# Tuning an antibody against a DOMON-like domain

A helix-borne tryptophan stands out among the loops and charged side chains at this site on a DOMON-like domain-containing protein from Pseudomonadota. All structures and outcomes here are model predictions, not experimental results.

Target: MPAPRVHSFALTPHPATPSRAVRAVGGRVSPVPGGMLVTYVLEGDLDRVRVPETKAPGFADDLWRHTCCEAFVAVRGEPGYCEFNFSPSGEWAVYRFKRPRERQDLDAGCDREALDPHVTVCRSGDRLELDAVMRLDRLSPGCLGAHVRLGLSAVVEDRDGALSYWALRHPLDAPDFHHPEAFALELDEVRD

Starting antibody Fv: VH: QVQLVQSGAEVKKPGSSVKVSCKASGGRINNDIISWVRQAPGQGLEWMGGIFPAPGKANYAQKFQGRVTITADESTSTAYMELSSLRSEDTAVYYCARGEVGHGGLAFIVWGQGTTVTVSS VL: QSVLTQPPSVSEAPRQRVTISCSGSSSNIEYELVNWYQQLPGKAPKLLIYYNNQRPSGVSDRFSGSKSGTSASLAISGLQSEDEADYYCAAGHMSPTSVVFGGGTQLTVL

Computed backbone of the complex, before any changes:
Amino acid sequence: MPAPRVHSFALTPHPATPSRAVRAVGGRVSPVPGGMLVTYVLEGDLDRVRVPETKAPGFADDLWRHTCCEAFVAVRGEPGYCEFNFSPSGEWAVYRFKRPRERQDLDAGCDREALDPHVTVCRSGDRLELDAVMRLDRLSPGCLGAHVRLGLSAVVEDRDGALSYWALRHPLDAPDFHHPEAFALELDEVRD
Amino acid sequence: QVQLVQSGAEVKKPGSSVKVSCKASGGRINNDIISWVRQAPGQGLEWMGGIFPAPGKANYAQKFQGRVTITADESTSTAYMELSSLRSEDTAVYYCARGEVGHGGLAFIVWGQGTTVTVSS
Amino acid sequence: QSVLTQPPSVSEAPRQRVTISCSGSSSNIEYELVNWYQQLPGKAPKLLIYYNNQRPSGVSDRFSGSKSGTSASLAISGLQSEDEADYYCAAGHMSPTSVVFGGGTQLTVL
């Protein structure tokens, strides 16, 4: 079997929320045992970006109200999907959905704290890099050997409080990261 | 807290135009969609169109295409709806409403107080 | 084009539960998110439910929403006299941007 590939990506700002501070958002998805490492790279005038200050790592809601990187994971053959939110603060969230935007509890046997993506952030010049690990095997053991579709996105808050919404695809007149067509990255099978 | 305040009631003759304003206070509108919805006496709600203020892009319901113009001025946080070639059936209360493009989208979380437009000869 | 059908009126006794339906088609409701509005007499509409089943801050948990296929429902439990109002469902899409309201349902609390 060939080794799983690294996938580079570029996100596009939604036309309804034009970018003023950041000129590019992109990164890569790299395989790791049981899941994947996602690296987001924000390039631009970072002094004009509100970057959440570092906090104790942990689960938090509403991270998307500020600068936040996001990943949506749909496992082929299973209904619904999961959303991961990665804050530059080190806070994170994971949610399960049975249909677009309709929440569902995580499986009773799923240890939410074991899903900690260990967010790390590095800023150098006009670049901000965020790394996060998604342990899909800890989310759903059935994901091993399964094909995965991935939606990648980011919310960027500028110093005026305006939000720009970045995604692989924007099928609608307004941002909708939950739209199935936004899950535009097909991945190799998740391996041990 | 965000509010939408609309201009006052209008009495118009058939064939004329009306322009209604909708000013947002307590926030910026650049993350919004601002819609116009009307309600004739005893009738239901009818979407006329909406605008994304940052790019200035408007969309219109087919029924009103060609008669309605929706604009926005980010610097004053004000949206406008102009309806031309007025007829008696355009007598209605006209509402502006806003939703956040990244939160709820076309769910209108804030509504203006409404503007009564009466068209009579 | 698209039509969302609501019953013109419903009634129920105080402290009981009522359900208001909103029926559409595959082209307007099956793939769209449904919102619900309350309109008290002489007032502007107020958002009660968005994204099929979510409540804005400040809306009582007596109000709930659901959607299945081409049908959506608003449920109101523990009915109170102040719930007497017109209720509208709405659906929309942004390709291109368009919104459709249902015809409205007048709720009477007997």

Antibody residues are marked HC (heavy chain) or LC (light chain) and numbered sequentially along each chain; unmarked residues belong to the target. Each round alters the parent, the best design so far.

## HC Arg28→Thr + HC Asn31→Arg + HC Asn59→Arg + LC Thr97→Asn

Q: HC Asn31 hydrogen-bonds to the Leu163 backbone and LC Thr97 to Asp173, while HC Arg28 grazes Asp160 and HC Asn59 grazes Asp173. What does replacing them do?

A: Predicted binding is greatly reduced. No reliable pose emerges, so disruption of those hydrogen bonds is only a possible cause.

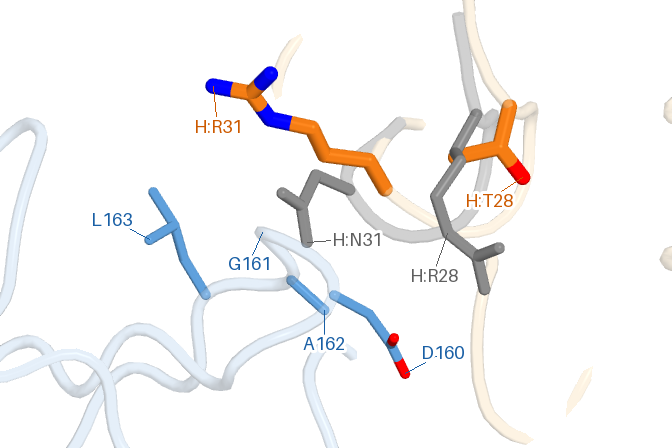
HC Asn31→Arg + HC Arg28→Thr on the parent's pose near Asp160 and Leu163, with old side chains gray, new ones orange and target residues blue. Only one of the repeated predictions is pictured each time, with dashes for its possible hydrogen bonds; only those that persist from model to model count as bonds in the text.

## HC Lys57→Ser + LC Asn52→Gln + LC Ser95→Leu + LC Thr97→Asp

Q: Asp173 forms a salt bridge with HC Lys57, hydrogen-bonds to LC Thr97 and brushes LC Ser95; LC Asn52 hydrogen-bonds to Glu102. How do the replacements fare?

A: They are predicted to diminish binding sharply, leaving the pose uncertain. Removing a positive charge and adding a negative one beside Asp173 is plausibly unfavorable.

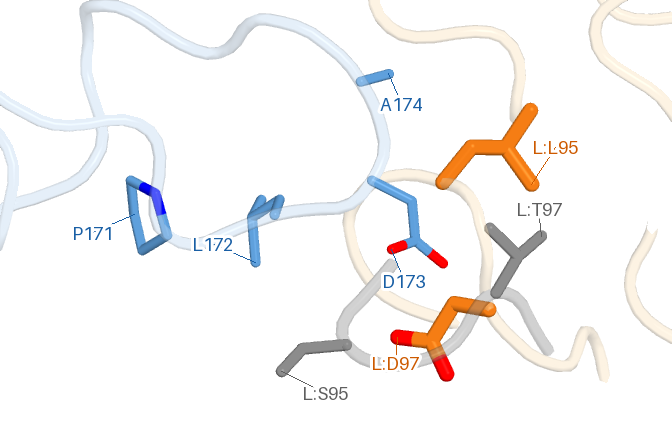
LC Ser95→Leu + LC Thr97→Asp on the parent's pose near Leu172 and Asp173.

## HC Asn30→Leu + HC His103→Pro + LC Asn52→Ser + LC Thr97→Ser

Q: HC Asn30 rests on Ala162 and HC His103 on Trp64; LC Asn52 and LC Thr97 hydrogen-bond to Glu102 and Asp173, respectively. What happens when they change?

A: Predicted binding is much reduced, with no dependable structure. Proline may distort CDR-H3 beside Trp64, though its effect is not isolated.

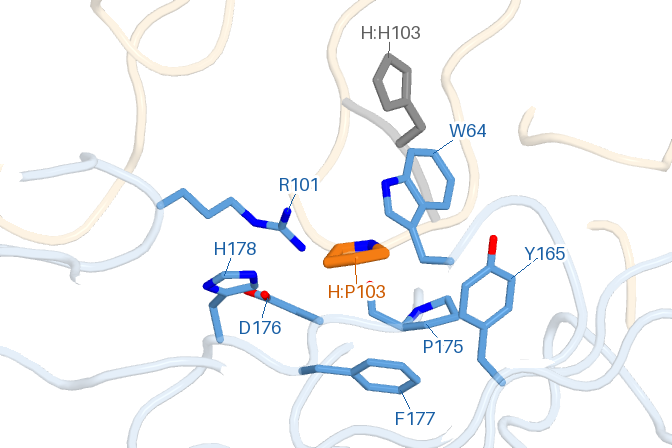
HC His103→Pro on the parent's pose near Trp64 and Arg101.

## HC Phe52→His + HC Lys57→Asp + LC Gln54→Asp + LC Thr97→Val

Q: HC Phe52 lies against Ala16, Asp173 and Ala174, HC Lys57 and LC Thr97 engage Asp173, and LC Gln54 hydrogen-bonds to the Arg101 backbone. What follows?

A: The set is predicted to diminish binding severely. The antibody cannot be placed reliably, but charge reversal beside Asp173 could turn attraction into repulsion.

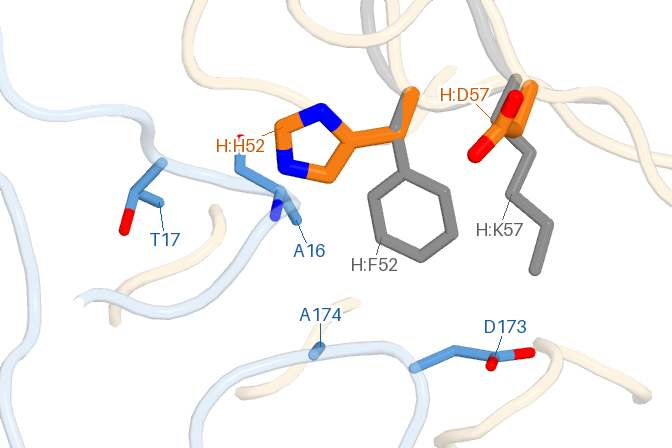
HC Phe52→His + HC Lys57→Asp on the parent's pose near Ala16 and Asp173.

## HC Ala54→Pro + HC Gly102→His + LC Asn53→His + LC Ser95→Asn

Q: HC Ala54 contacts Pro18. HC Gly102 skims Tyr165, LC Asn53 skims Glu102, and LC Ser95 brushes Pro171 through Asp173. What do larger residues do?

A: They are predicted to boost binding greatly, and this design becomes the parent. In a shifted pose, HC His102 nestles against Trp64, Glu70, Tyr165 and Phe177, hydrogen-bonding to Glu70 and, through its backbone, to Arg101. HC Pro54 meets Ala16, LC Asn95 meets Leu172, and LC His53 lies on target Arg103 and hydrogen-bonds to its backbone.

Histidine's polar ring seems suited to an aromatic pocket containing an acid, although no single substitution can take the credit.

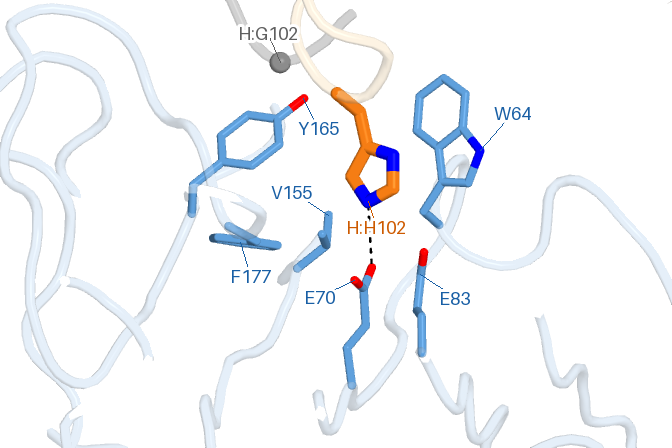
HC Gly102→His with Trp64, Glu70, Tyr165 and Phe177.

## HC Glu100→Asp + LC Tyr31→Leu

Q: HC Glu100 touches Trp64 and forms a salt bridge with Arg65; LC Tyr31 leans on Arg99. What comes of smaller side chains?

A: Predicted binding is reduced. HC Asp100 keeps both interactions, but LC Leu31 loses Arg99, and the HC Lys57 salt bridge disappears. Tyrosine's flat ring may suit arginine better than leucine does.

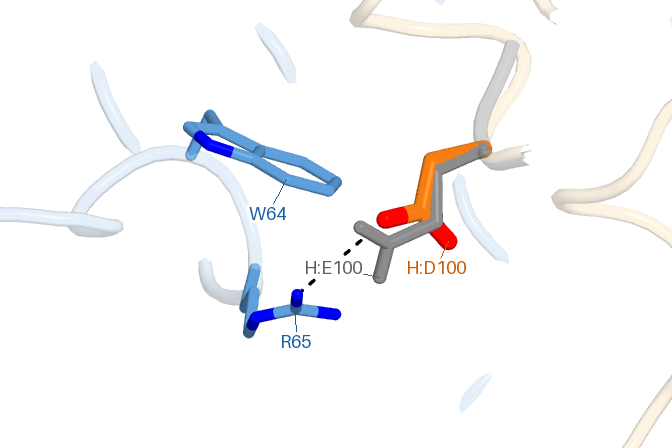
HC Glu100→Asp with Trp64 and Arg65.

## HC Lys57→Tyr + HC His103→Met + LC Leu33→Ile + LC Asn95→Tyr

Q: HC Lys57 pairs with Asp173, HC His103 contacts Trp64 and Arg101, LC Leu33 touches Arg101 and Glu102, and LC Asn95 meets Leu172. How does this round turn out?

A: Predicted binding is heavily reduced, and no trustworthy pose results. Tyrosine cannot preserve the salt bridge, which may contribute.

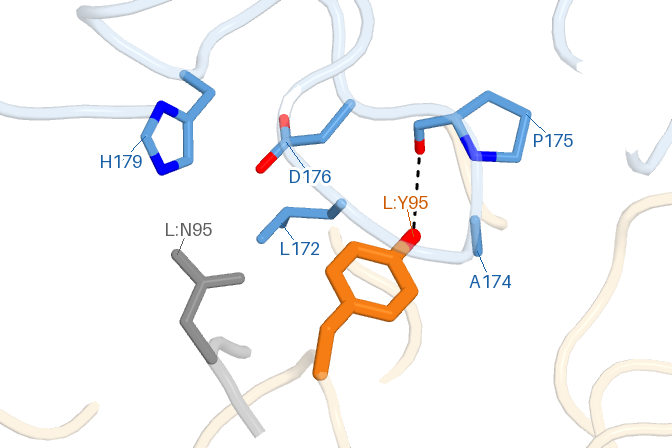
LC Asn95→Tyr on the parent's pose near Leu172 and His179.

## HC Asn30→Gln + LC Leu33→Met

Q: HC Asn30 grazes Ala162 and Leu163, while LC Leu33 sits against Arg101 and Glu102. What do longer, chemically similar residues do?

A: They are predicted to diminish binding greatly. HC Gln30 reaches Ala162, but LC Met33 keeps only Glu102. HC His103 loses its backbone hydrogen bond to Arg101 and LC Tyr31 leaves Arg99, suggesting a poorer fit around this target loop.

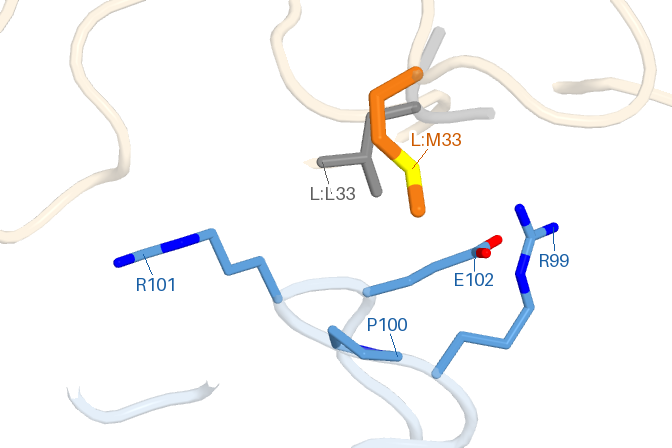
LC Leu33→Met with Arg99, Arg101 and Glu102.

## HC His102→Asp + LC Glu30→Asp + LC Asn52→Thr + LC Met94→Phe

Q: HC His102 occupies the aromatic pocket, the LC Glu30 backbone hydrogen-bonds to Arg99, LC Asn52 brushes Glu102, and LC Met94 contacts Arg101. What is the effect?

A: Predicted binding is sharply reduced. HC Asp102 retains Trp64 but loses Tyr165 and Phe177, and sits near Glu70, probably repelling it. LC Asp30 has no stable contact, while LC Phe94 settles on Leu172 and Ala174.

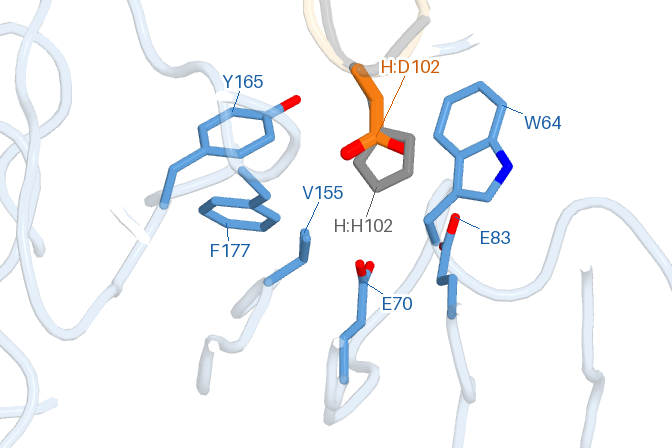
HC His102→Asp with Trp64, Glu70 and Tyr165.

## HC Arg28→Tyr + HC Asn31→Gly + HC His102→Leu + LC Tyr51→Asn

Q: HC Arg28 touches Ala162, HC Asn31 touches Leu163, HC His102 hydrogen-bonds to Glu70, and LC Tyr51 rests on Arg101. How does the variant compare?

A: Its predicted binding is greatly reduced. The pose moves, and HC Gly31 makes a backbone hydrogen bond with Ala16, but HC Leu102 merely skims Tyr165. HC Tyr28 and LC Asn51 find no lasting partners. Hydrophobicity alone may not satisfy the pocket.

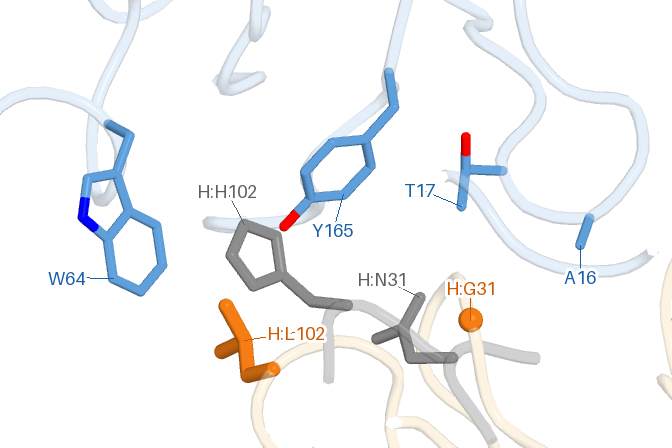
HC His102→Leu + HC Asn31→Gly near Ala16 and Tyr165, with the parent laid onto the new pose.

## HC Arg28→Lys + HC Val101→Tyr + HC Gly104→Ser + LC Tyr31→Pro

Q: HC Arg28 meets Ala162, HC Val101 meets Tyr165, HC Gly104 grazes Arg101, and LC Tyr31 lies on Arg99. What results?

A: The combination is predicted to diminish binding strongly. HC Tyr101 spreads across Tyr165, Ala174 and Pro175, but HC Lys28 only brushes Asp160, and HC Ser104 and LC Pro31 lack steady contacts. LC Leu33 loses Arg101 and LC Lys67 its salt bridge with Glu102; these losses may outweigh the added packing.

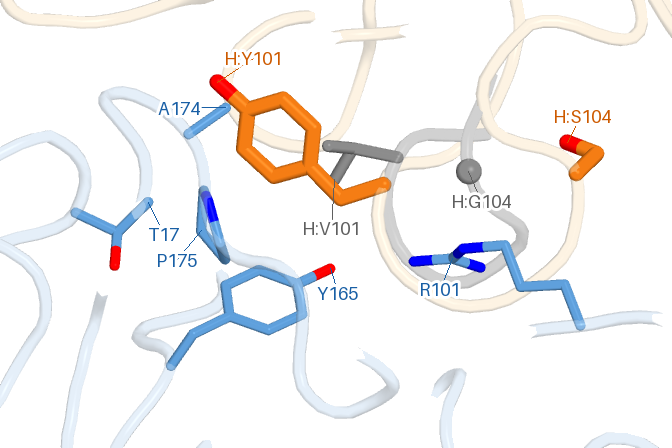
HC Val101→Tyr + HC Gly104→Ser with Arg101, Tyr165 and Pro175.

## LC Tyr51→Lys + LC Asn95→His

Q: LC Tyr51 presses against Arg101, and LC Asn95 against Leu172. What does this pair of substitutions do?

A: Predicted binding is severely reduced. Without a credible pose, repulsion between the new lysine and Arg101 remains a guess.

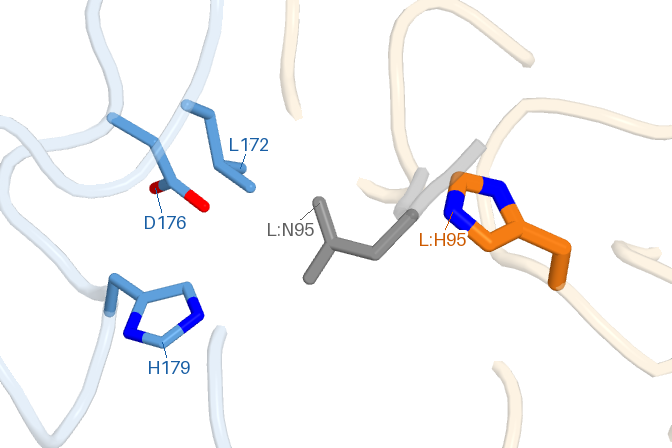
LC Asn95→His on the parent's pose near Leu172, Asp176 and His179.

## HC Asn31→Gly + HC Phe52→Leu + HC Glu100→Phe + HC Val101→Gly

Q: HC Asn31 contacts Leu163, HC Phe52 covers Ala174 and Pro175, HC Glu100 engages Trp64 and Arg65, and HC Val101 touches Tyr165. What if all change?

A: This is predicted to diminish binding greatly, and the pose is unresolved. Losing the Arg65 salt bridge and trimming packed side chains to glycine are plausible causes.

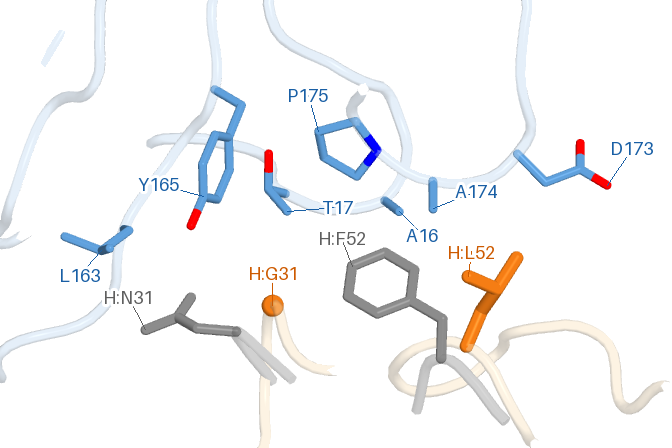
HC Phe52→Leu + HC Asn31→Gly on the parent's pose near Leu163, Ala174 and Pro175.

## HC Pro55→Ser + HC His103→Arg

Q: HC Pro55 rests on Ala16; HC His103 touches Trp64 and hydrogen-bonds through its backbone to Arg101. How do serine and arginine fare?

A: Predicted binding is improved, and both substitutions enter the parent. HC Arg103 keeps the histidine's interactions and adds a salt bridge with Asp62, which probably outweighs its closeness to positively charged Arg65. HC Ser55 only grazes Ala16 and Asp173, but its neighbors gain contacts with Thr17 and Asp173, so either substitution may contribute.

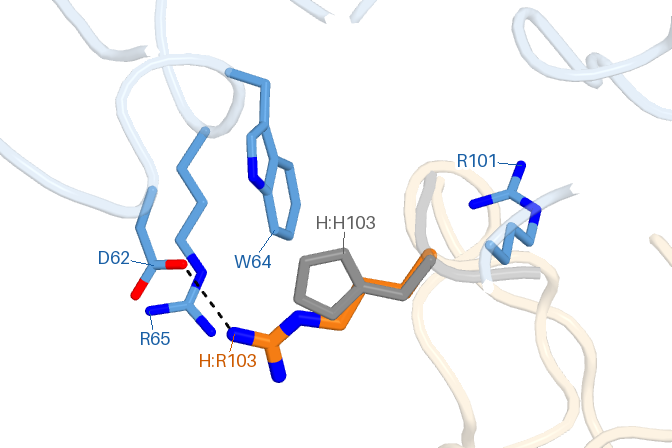
HC His103→Arg with Asp62, Trp64, Arg65 and Arg101.

## HC Arg28→Asp + LC Met94→Pro

Q: HC Arg28 now skims Asp160 through Ala162, while LC Met94 lies against Arg101. What do a charge reversal and a proline bring?

A: Predicted binding is essentially unchanged, so the parent stays. HC Asp28 has no persistent contact, and LC Pro94 brushes Arg101 and Asp176. New hydrogen bonds, from HC Asn31 to Tyr165 and LC Asn52 to Glu102, may offset the lost packing.

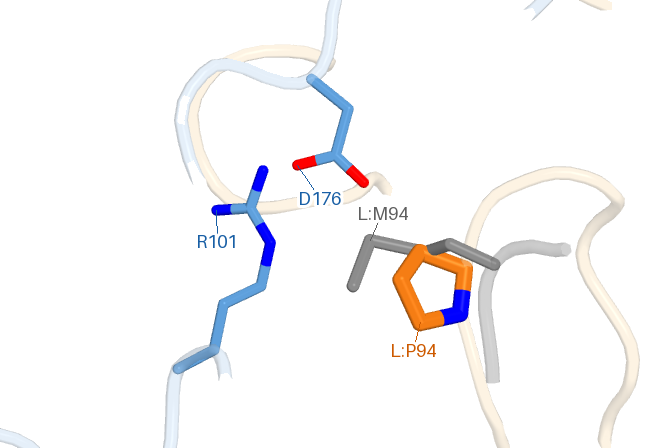
LC Met94→Pro with Arg101 and Asp176.

## What this target wants

The best design overall carries HC Ala54→Pro + HC Pro55→Ser + HC Gly102→His + HC His103→Arg + LC Asn53→His + LC Ser95→Asn. Its predicted binding is greatly improved over the start, with a confidently modelled interface.

Final sequence: VH: QVQLVQSGAEVKKPGSSVKVSCKASGGRINNDIISWVRQAPGQGLEWMGGIFPPSGKANYAQKFQGRVTITADESTSTAYMELSSLRSEDTAVYYCARGEVHRGGLAFIVWGQGTTVTVSS VL: QSVLTQPPSVSEAPRQRVTISCSGSSSNIEYELVNWYQQLPGKAPKLLIYYNHQRPSGVSDRFSGSKSGTSASLAISGLQSEDEADYYCAAGHMNPTSVVFGGGTQLTVL

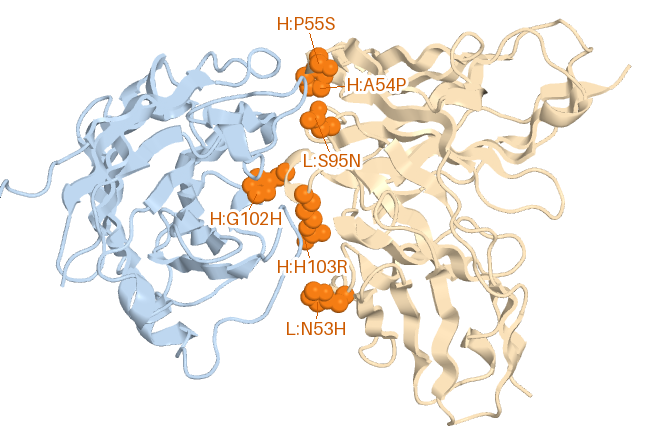
The final complex, with the target pale blue, the antibody pale orange and substituted side chains as orange spheres.

The predictions favor a CDR-H3 gathered around Trp64: a hydrogen-bonding ring at HC His102 for the Glu70 pocket, an acid at HC Glu100 for Arg65, and a long positive side chain at HC Arg103 for Asp62. They also favor LC Tyr31, LC Leu33, LC Tyr51 and LC His53 lying against the target's arginine-rich loop, an aromatic HC Phe52 beside Ala174 and Pro175, and a positive HC Lys57 facing Asp173. HC Arg28 and LC Met94 appear more tolerant.

Because substitutions always come in groups, these preferences are inferences. The predictions disfavor an acidic or purely aliphatic residue in the pocket, acids beside Asp173, and changes that loosen the light chain's packing against Arg99 and Arg101.